The target is a DUF4936 family protein from Undibacterium, or possibly one domain of it.

Target sequence: MDCYIYYKTTAEHESQVIACTKLLQQAVAETMGLQMRLQRRPEAGAGLLTWMEIYRDIPADFHSSLTKLINQHKLISLISGERHAEYFMDALVCA

Starting minibinder: MSEEEKVKEYASIIQKELYELLREGKKEELLPLMDKYEDKIGPEITKGVLIELYVRAKKRGDEQMMSIARFLSFTLFDEEFTNMMKEIAKNH

The predicted pose of the binder on its target:
């Protein structure tokens, strides 16, 4: 099971988003043993940058554990709109 | 060929290619695939394709393809389009 977290920020916040996601990445590694991969789409659309946090092989308690890490994180203040999540099954169980 | 016919034709092609990527575990290639098609067919036909994929997936209870369509619609476009896509599917 993999999790894709995605959201938009203003282009003005790019450097702060990178700094905040690095701190979140470290916390995720320390508390869950997971490596986050951060991706950003290359071009802004309507003045907004699109970000994707990719987590592979997540544990059963991933949602609750990530929620505890993100609730007081500065990253939340940088997000325009909502922070979305999609959960993808492994290839062998996809139809 | 009408735009509606183009949308349905490309939706069938792209659906097959998305399922092939999923079967191979290549989730990182989903967005690049759609970027390639948007460059080829333009944003309006691409939006139609995403709506068609989501509507088809909802009809057959395919939660994985619905998740893919939400992810792609948001990341290529925006939350407003994604919400409109979901609203259209409620009426099908």
């Amino acid at each position: 099971m993999d999790c894709y977290i995605y959201y938009k920020t203003t282009a003005e916040h790019e450097s702060q988003v990178i700094a905040c996601t690095k701190l979140l990445q470290q916390a995720v590694a320390e508390t869950m043993g997971l490596q986050m991969r951060l991706q950003r789409r290359p071009e802004a659309g309507a003045g907004l940058l699109t970000w994707m946090e990719i987590y592979r092989d997540i544990p059963a308690d991933f949602h609750s554990s990530l929620t505890k890490l993100i609730n007081q994180h500065k990253l939340i203040s940088l997000i325009s709109g909502e922070r979305h999540a999609e959960y993808f099954m492994d290839a062998l169980v996809c139809a | 060929m009408s735009e509606e016919e183009k949308v349905k034709e490309y939706a069938s092609i792209i659906q097959k290619e998305l399922y092939e990527l999923l079967r191979e575990g290549k989730k990182e290639e989903l967005l690049p695939l759609m970027d390639k098609y948007e460059d080829k067919i333009g944003p309006e036909i691409t939006k139609g394709v995403l709506i068609e994929l989501y509507v088809r997936a909802k009809k057959r209870g395919d939660e994985q393809m619905m998740s893919i369509a939400r992810f792609l619609s948001f990341t290529l476009f925006d939350e407003e389009f994604t919400n409109m896509m979901k609203e259209i599917a409620k009426n099908h």

All structures and binding changes described here come from computation, not from experiment.

## Mutant 1: R23Q and E79D

In the starting design, our first parent, binder R23 grazes target A91, while binder E79 hydrogen-bonds to target H84 near the like-charged E82. What do R23Q and E79D do together?

Result: Predicted affinity is lower. Q23 still grazes A91, and D79 keeps the H84 bond without the close approach to E82. Binder F71 gains contact with target F88, but binder Q64 loses its bond to the target's M89 backbone. Neither mutation can be singled out. As with any mutant that fails to improve, the parent is kept.

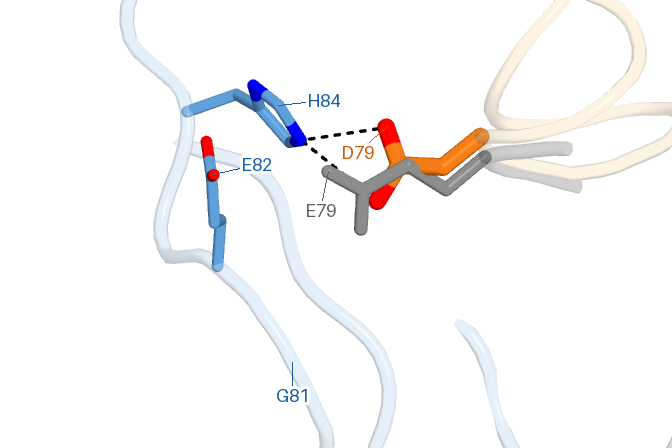
E79D near target G81, E82 and H84, with the old side chain gray, the new one orange and target residues blue. Each close-up shows one of several predicted models, with close polar atoms joined by dashes; the text follows the consensus of the predictions, so the two can differ.

## Mutant 2: E28S

E28, in the binder's second helix, forms a salt bridge with target R56. How does the small, neutral serine of E28S compare?

Result: The mutation is predicted to diminish binding. S28 only brushes target Y4, and target F88 gains contact with binder F71 but loses it with Q64. Losing the charge pair is a plausible cause.

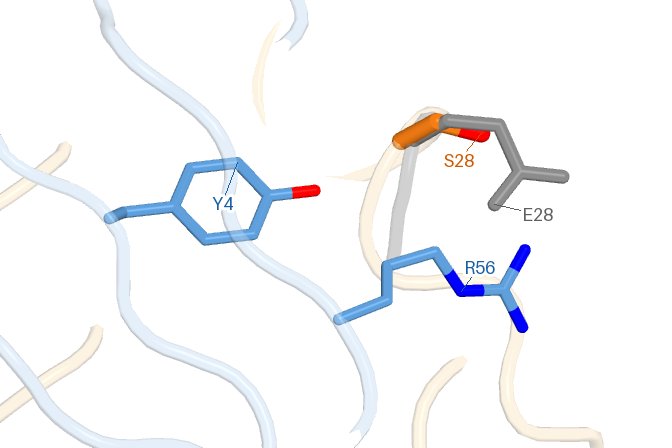
E28S with target Y4 and R56.

## Mutant 3: E28L

Can the hydrophobic leucine of E28L stand in for the glutamate that pairs with target R56?

Result: The predicted effect is negative. L28 rests against target R37 and I54, but this packing apparently does not repay the missing charge.

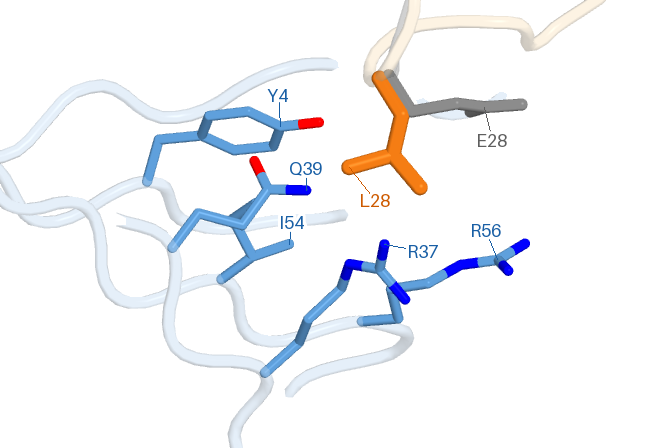
E28L among target Y4, R37, Q39, I54 and R56.

## Mutant 4: Y19F and R70N

Binder Y19, in the first helix, has no lasting contact with the target. R70, in the fourth, lies against target E86 and forms a salt bridge with it. What follows from Y19F with R70N?

Result: Predicted affinity decreases sharply. F19 also stays clear of the target, N70 makes just a hydrogen bond to E86, and binder Q64 comes off target F88. A short, neutral amide is probably a poor substitute for arginine beside an acid, though Y19F may contribute.

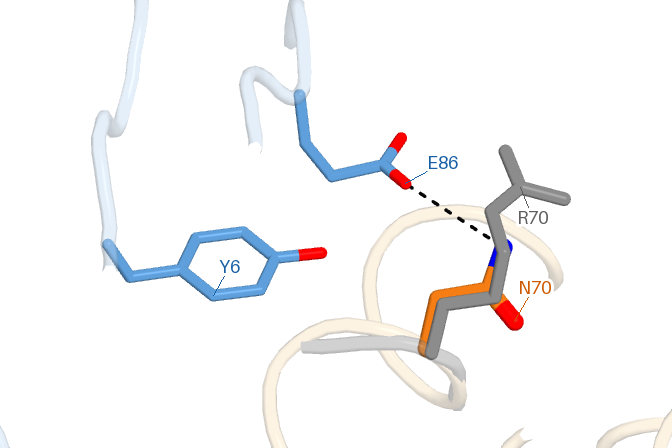
R70N with target Y6 and E86.

## Mutant 5: Q64N and L76F

Binder Q64 hydrogen-bonds to the target backbone at Y87 and M89 and leans on F88 and M89. Binder L76 makes no consistent contact. What happens when Q64N shortens one and L76F enlarges the other?

Result: The pair is computed to be strongly unfavorable. N64 keeps the M89 bond and F88 contact but loses the Y87 bond and M89 packing, while F76 meets target R41. Asparagine may be too short to bridge both backbone sites, but its effect is not isolated.

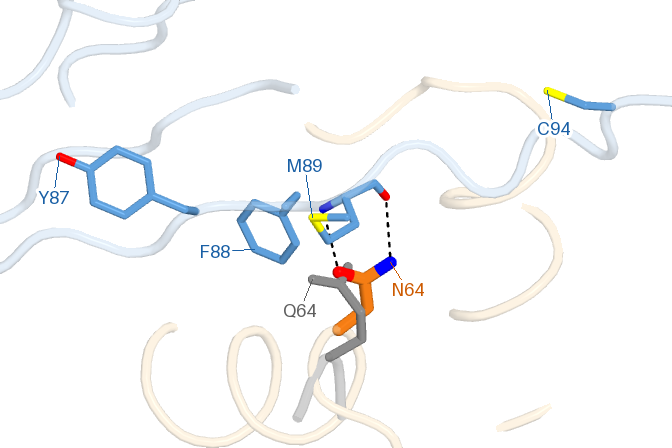
Q64N beside target Y87, F88, M89 and C94.

## Mutant 6: F74L

Binder F74, in the fourth helix, nestles against target Y6, Y7, K8 and H84, and its backbone hydrogen-bonds to K8. Does F74L, still hydrophobic, serve as well?

Result: Predicted affinity is far lower, and the binder can no longer be placed reliably on the target. The site seems to need the broad, flat ring.

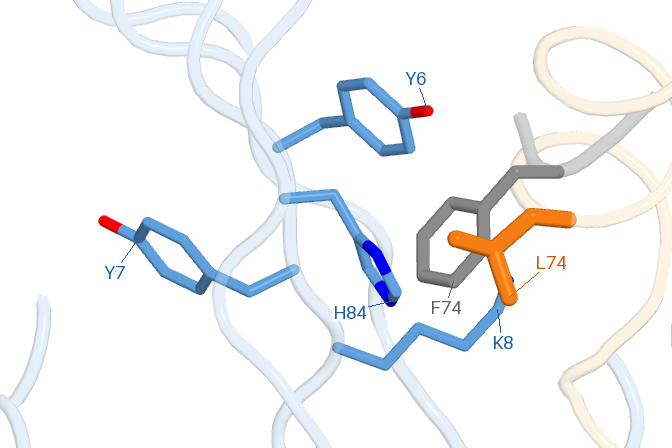
F74L with target Y6, Y7, K8 and H84.

## Mutant 7: D78G

Binder D78 sits in the loop after the fourth helix and only skims target K8. What does removing its side chain with D78G do?

Result: The mutation is predicted to diminish binding greatly, leaving no dependable model of the complex. So light a contact does not explain this. Glycine may loosen the loop next to binder F77, whose backbone bonds to K8.

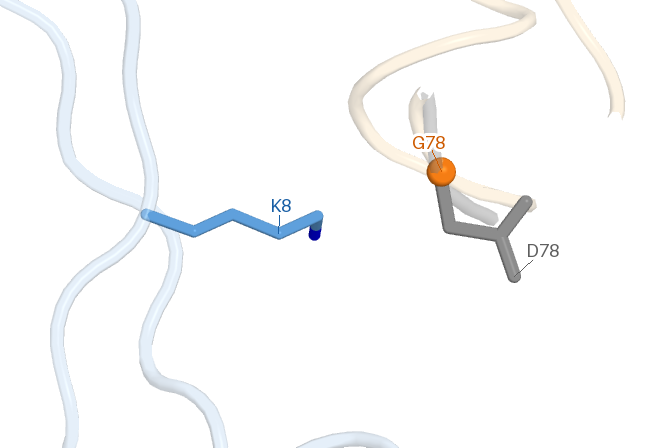
D78G near target K8.

## Mutant 8: E28W and T75L

Binder E28 pairs with target R56. Binder T75 sits against target T50 and M52, and its backbone hydrogen-bonds to R41. Is there room for the larger side chains of E28W and T75L?

Result: The predicted effect is strongly negative, and the binding arrangement becomes uncertain. The charge at 28 is gone and leucine may crowd the site at 75, but their shares cannot be separated.

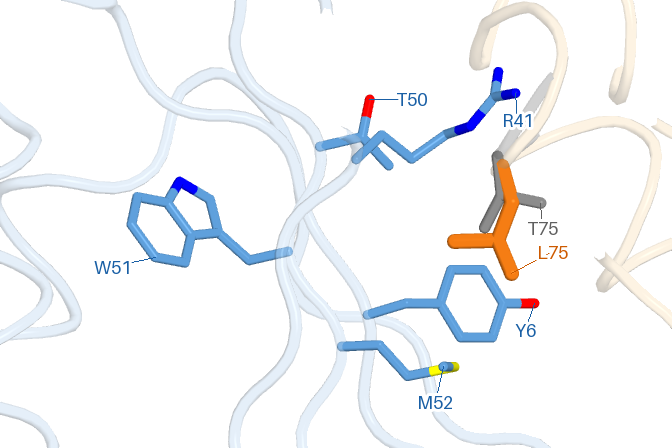
T75L among target Y6, R41, T50, W51 and M52.

## Mutant 9: E28Y and L31Q

One helical turn from E28 and its bridge to target R56, binder L31 touches target R41 and M52. How do E28Y and L31Q fare?

Result: Predicted affinity decreases steeply. Y28 lies against target R37, I54 and R56 and hydrogen-bonds to R56, while Q31 retains only R41. The added contacts presumably fail to offset a lost charge pair and a polar group near the hydrophobic M52.

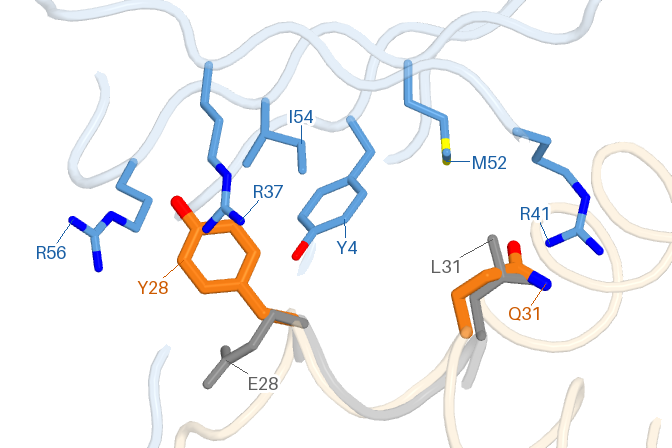
E28Y and L31Q with target Y4, R37, R41, M52, I54 and R56.

## Mutant 10: L31Q and F77M

Binder L31 contacts target R41 and M52, and the backbone of binder F77 bonds to target K8. What if L31Q is paired with F77M?

Result: This combination is computed to be highly unfavorable. Q31 again misses M52, M77 only grazes K8, and binder Q64 loses target F88. Both mutants containing L31Q fare badly, suggesting that position 31 prefers a hydrophobic residue, although L31Q is never tested alone.

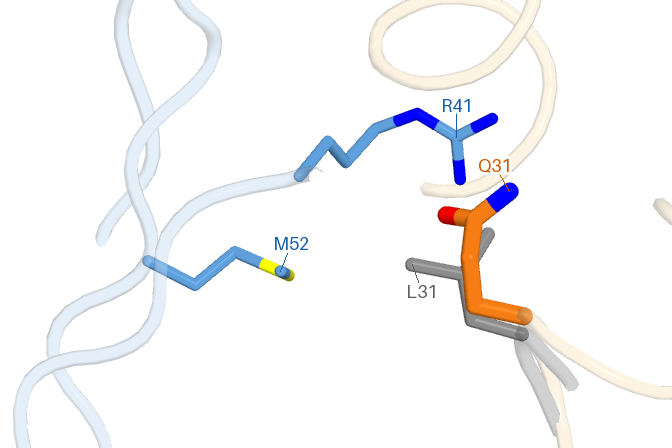
L31Q with target R41 and M52.

## Mutant 11: D35P

Binder D35, in the second helix, makes a salt bridge with target R41. What is the effect of D35P?

Result: Predicted affinity is much lower, with no trustworthy placement of the binder. Proline removes the charge and lacks the backbone NH that helices rely on, so either change could be responsible.

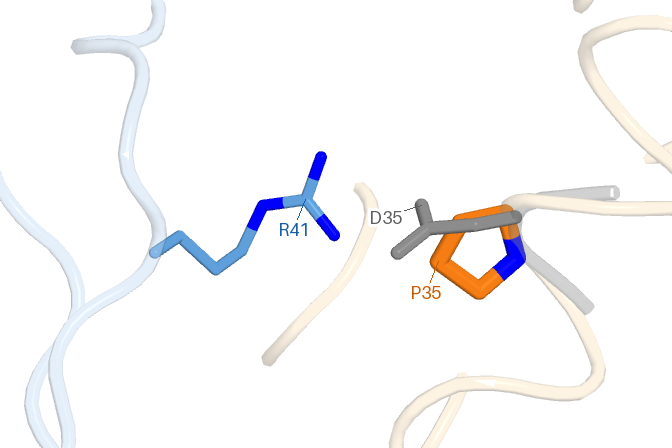
D35P beside target R41.

## Mutant 12: L22S and R70Q

Binder L22, in the first helix, lightly touches target A91, and binder R70 is paired with target E86. How does the design respond to L22S with R70Q?

Result: The predicted effect is large and negative, and the model settles on no clear complex. As with R70N, the positive charge facing E86 disappears. Serine at 22 might also weaken the binder's own packing.

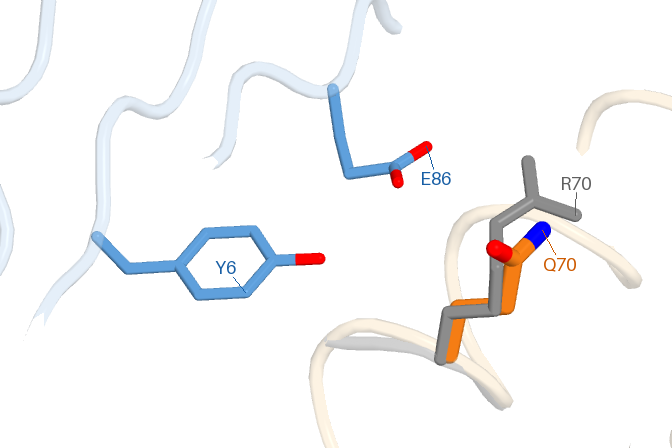
R70Q near target Y6 and E86.

## Mutant 13: F74D

The ring of binder F74 meets target Y6, Y7, K8 and H84. What happens when F74D puts an acid near that lysine?

Result: Predicted affinity decreases drastically, and the binder's position is unresolved. Any attraction to K8 seems unable to replace the ring's packing.

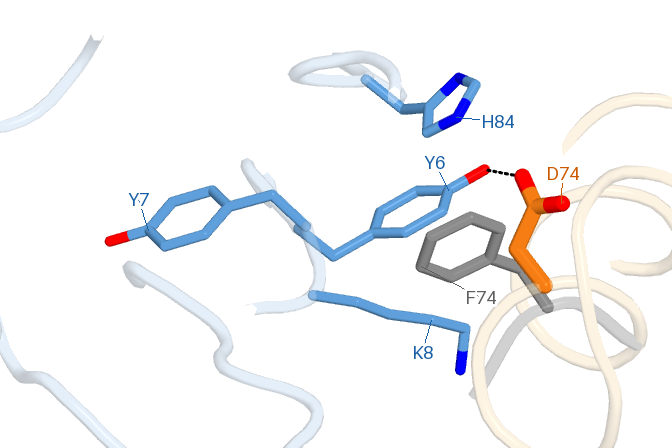
F74D with target Y6, Y7, K8 and H84.

## Mutant 14: E79N

Binder E79, in the fifth helix, bonds to target H84 but lies close to the negative E82. Does neutralizing it with E79N help or hurt?

Result: The mutation is predicted to diminish binding severely. N79 hardly reaches H84, and binder Q64 loses contact with target F88. The H84 bond, which aspartate preserved, may matter more than relief from repulsion.

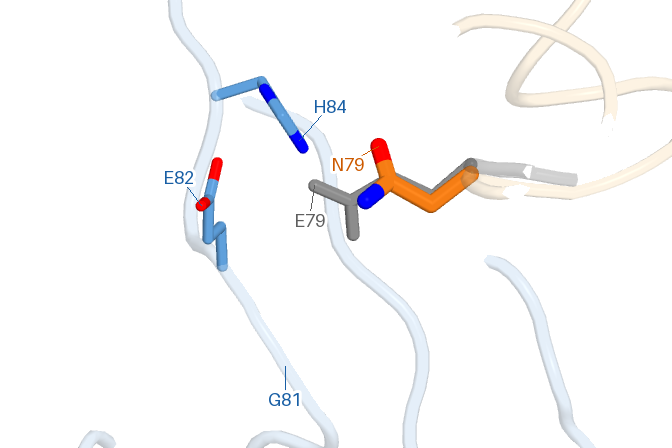
E79N near target G81, E82 and H84.

## Mutant 15: K27R and E79R

Binder K27 forms a salt bridge with target D2 and lies on Y4 and F88. Binder E79 bonds to target H84, near E82. What do two arginines, K27R and E79R, bring?

Result: They are computed to be very unfavorable, and no convincing complex emerges. Arginine at 79 could in principle pair with E82, but it probably gives up the H84 bond. K27R cannot be judged separately.

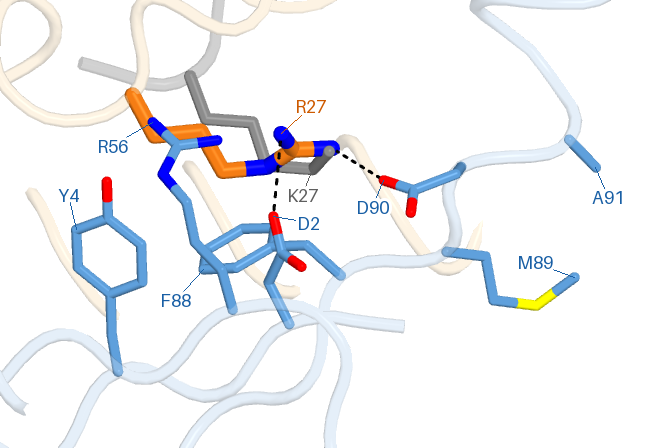
K27R among target D2, Y4, R56, F88, M89, D90 and A91.

## Mutant 16: F74I

Can the branched isoleucine of F74I take over the binder phenylalanine's contacts with target Y6, Y7, K8 and H84?

Result: Predicted affinity is far lower, and the docking is again unreliable. Leucine, aspartate and isoleucine all fare alike, which points to a need for the ring's size and shape beyond mere hydrophobicity.

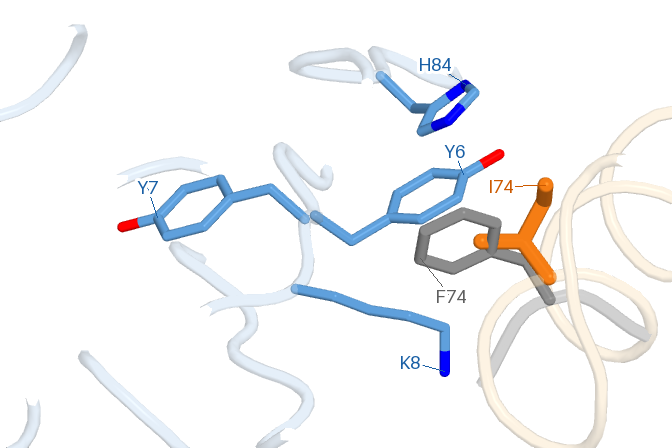
F74I with target Y6, Y7, K8 and H84.

## Mutant 17: K27H

Binder K27, in the second helix, pairs with target D2 and rests on Y4 and F88. What does the compact ring of K27H do here?

Result: The mutation is predicted to boost binding. H27 hydrogen-bonds to target D2 and the M89 backbone while fitting against D2, Y4 and F88. Binder E28 gains a backbone hydrogen bond with target Y4, and binder F71 reaches F88. Histidine likely suits this site by offering two polar nitrogens and a flat face for the aromatic neighbors. This mutant becomes the parent.

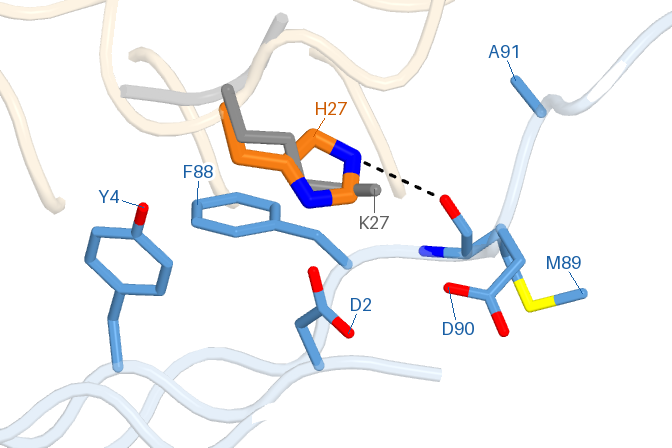
K27H among target D2, Y4, F88, M89, D90 and A91.

## Mutant 18: L30F and F71Y

In the K27H parent, binder L30 touches target F88, and binder F71 covers target Y4, Y6, M52 and F88. What comes of enlarging both through L30F and F71Y?

Result: Predicted affinity increases, and both mutations are kept. F30 sits against F88, while Y71 retains Y4, Y6 and M52 but leaves F88. Binder L31 also loses M52. The contacts do not readily explain the gain. A larger ring at 30 may cover F88 better, but neither mutation is tested alone.

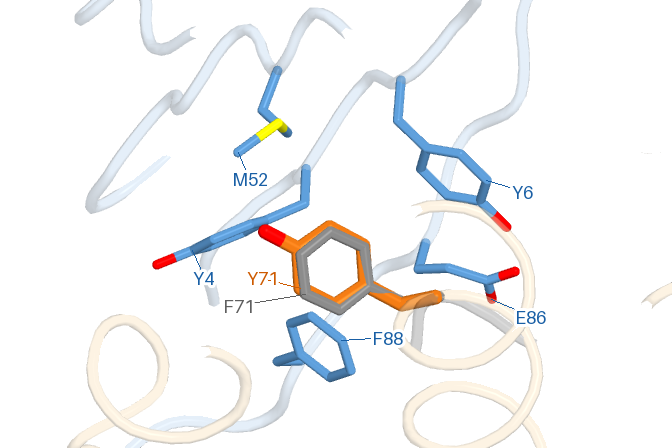
F71Y with target Y4, Y6, M52, E86 and F88.

## What the target wants

The best design carries K27H, L30F and F71Y. Its predicted affinity is far higher than that of the starting design, and its interface is modelled with confidence.

Final minibinder: MSEEEKVKEYASIIQKELYELLREGKHEEFLPLMDKYEDKIGPEITKGVLIELYVRAKKRGDEQMMSIARYLSFTLFDEEFTNMMKEIAKNH

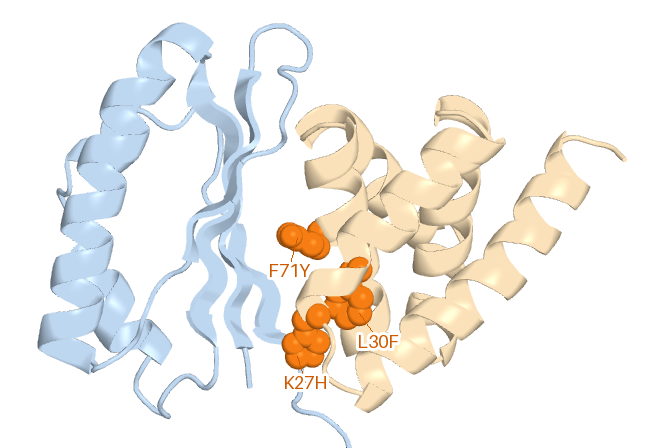
The final complex, with the target pale blue, the binder pale orange and the side chains that differ from the start as orange spheres.

The predictions favor a binder whose second and fourth helices lay rings over the target's strands: phenylalanine at 74 against Y6, Y7, K8 and H84, and histidine at 27 among D2, Y4 and F88. They also favor F30 and Y71 as a pair. Binder S67 and I68 help cover target F88, though neither is varied.

Around these rings, the predictions favor keeping binder D35 opposite target R41, R70 opposite E86, and an acid at 79 for H84. Glutamate remains preferred at 28, even though its R56 salt bridge is absent from the final model. Evidence from double mutants, including that for R70, is less direct, but it also supports a long amide at 64 to reach the target backbone, a hydrophobic residue at 31 and a small one at 75.

The changes to avoid are nonaromatic residues at 74, proline at 35, glycine at 78 and neutral replacements for the charged residues at 28, 70 and 79.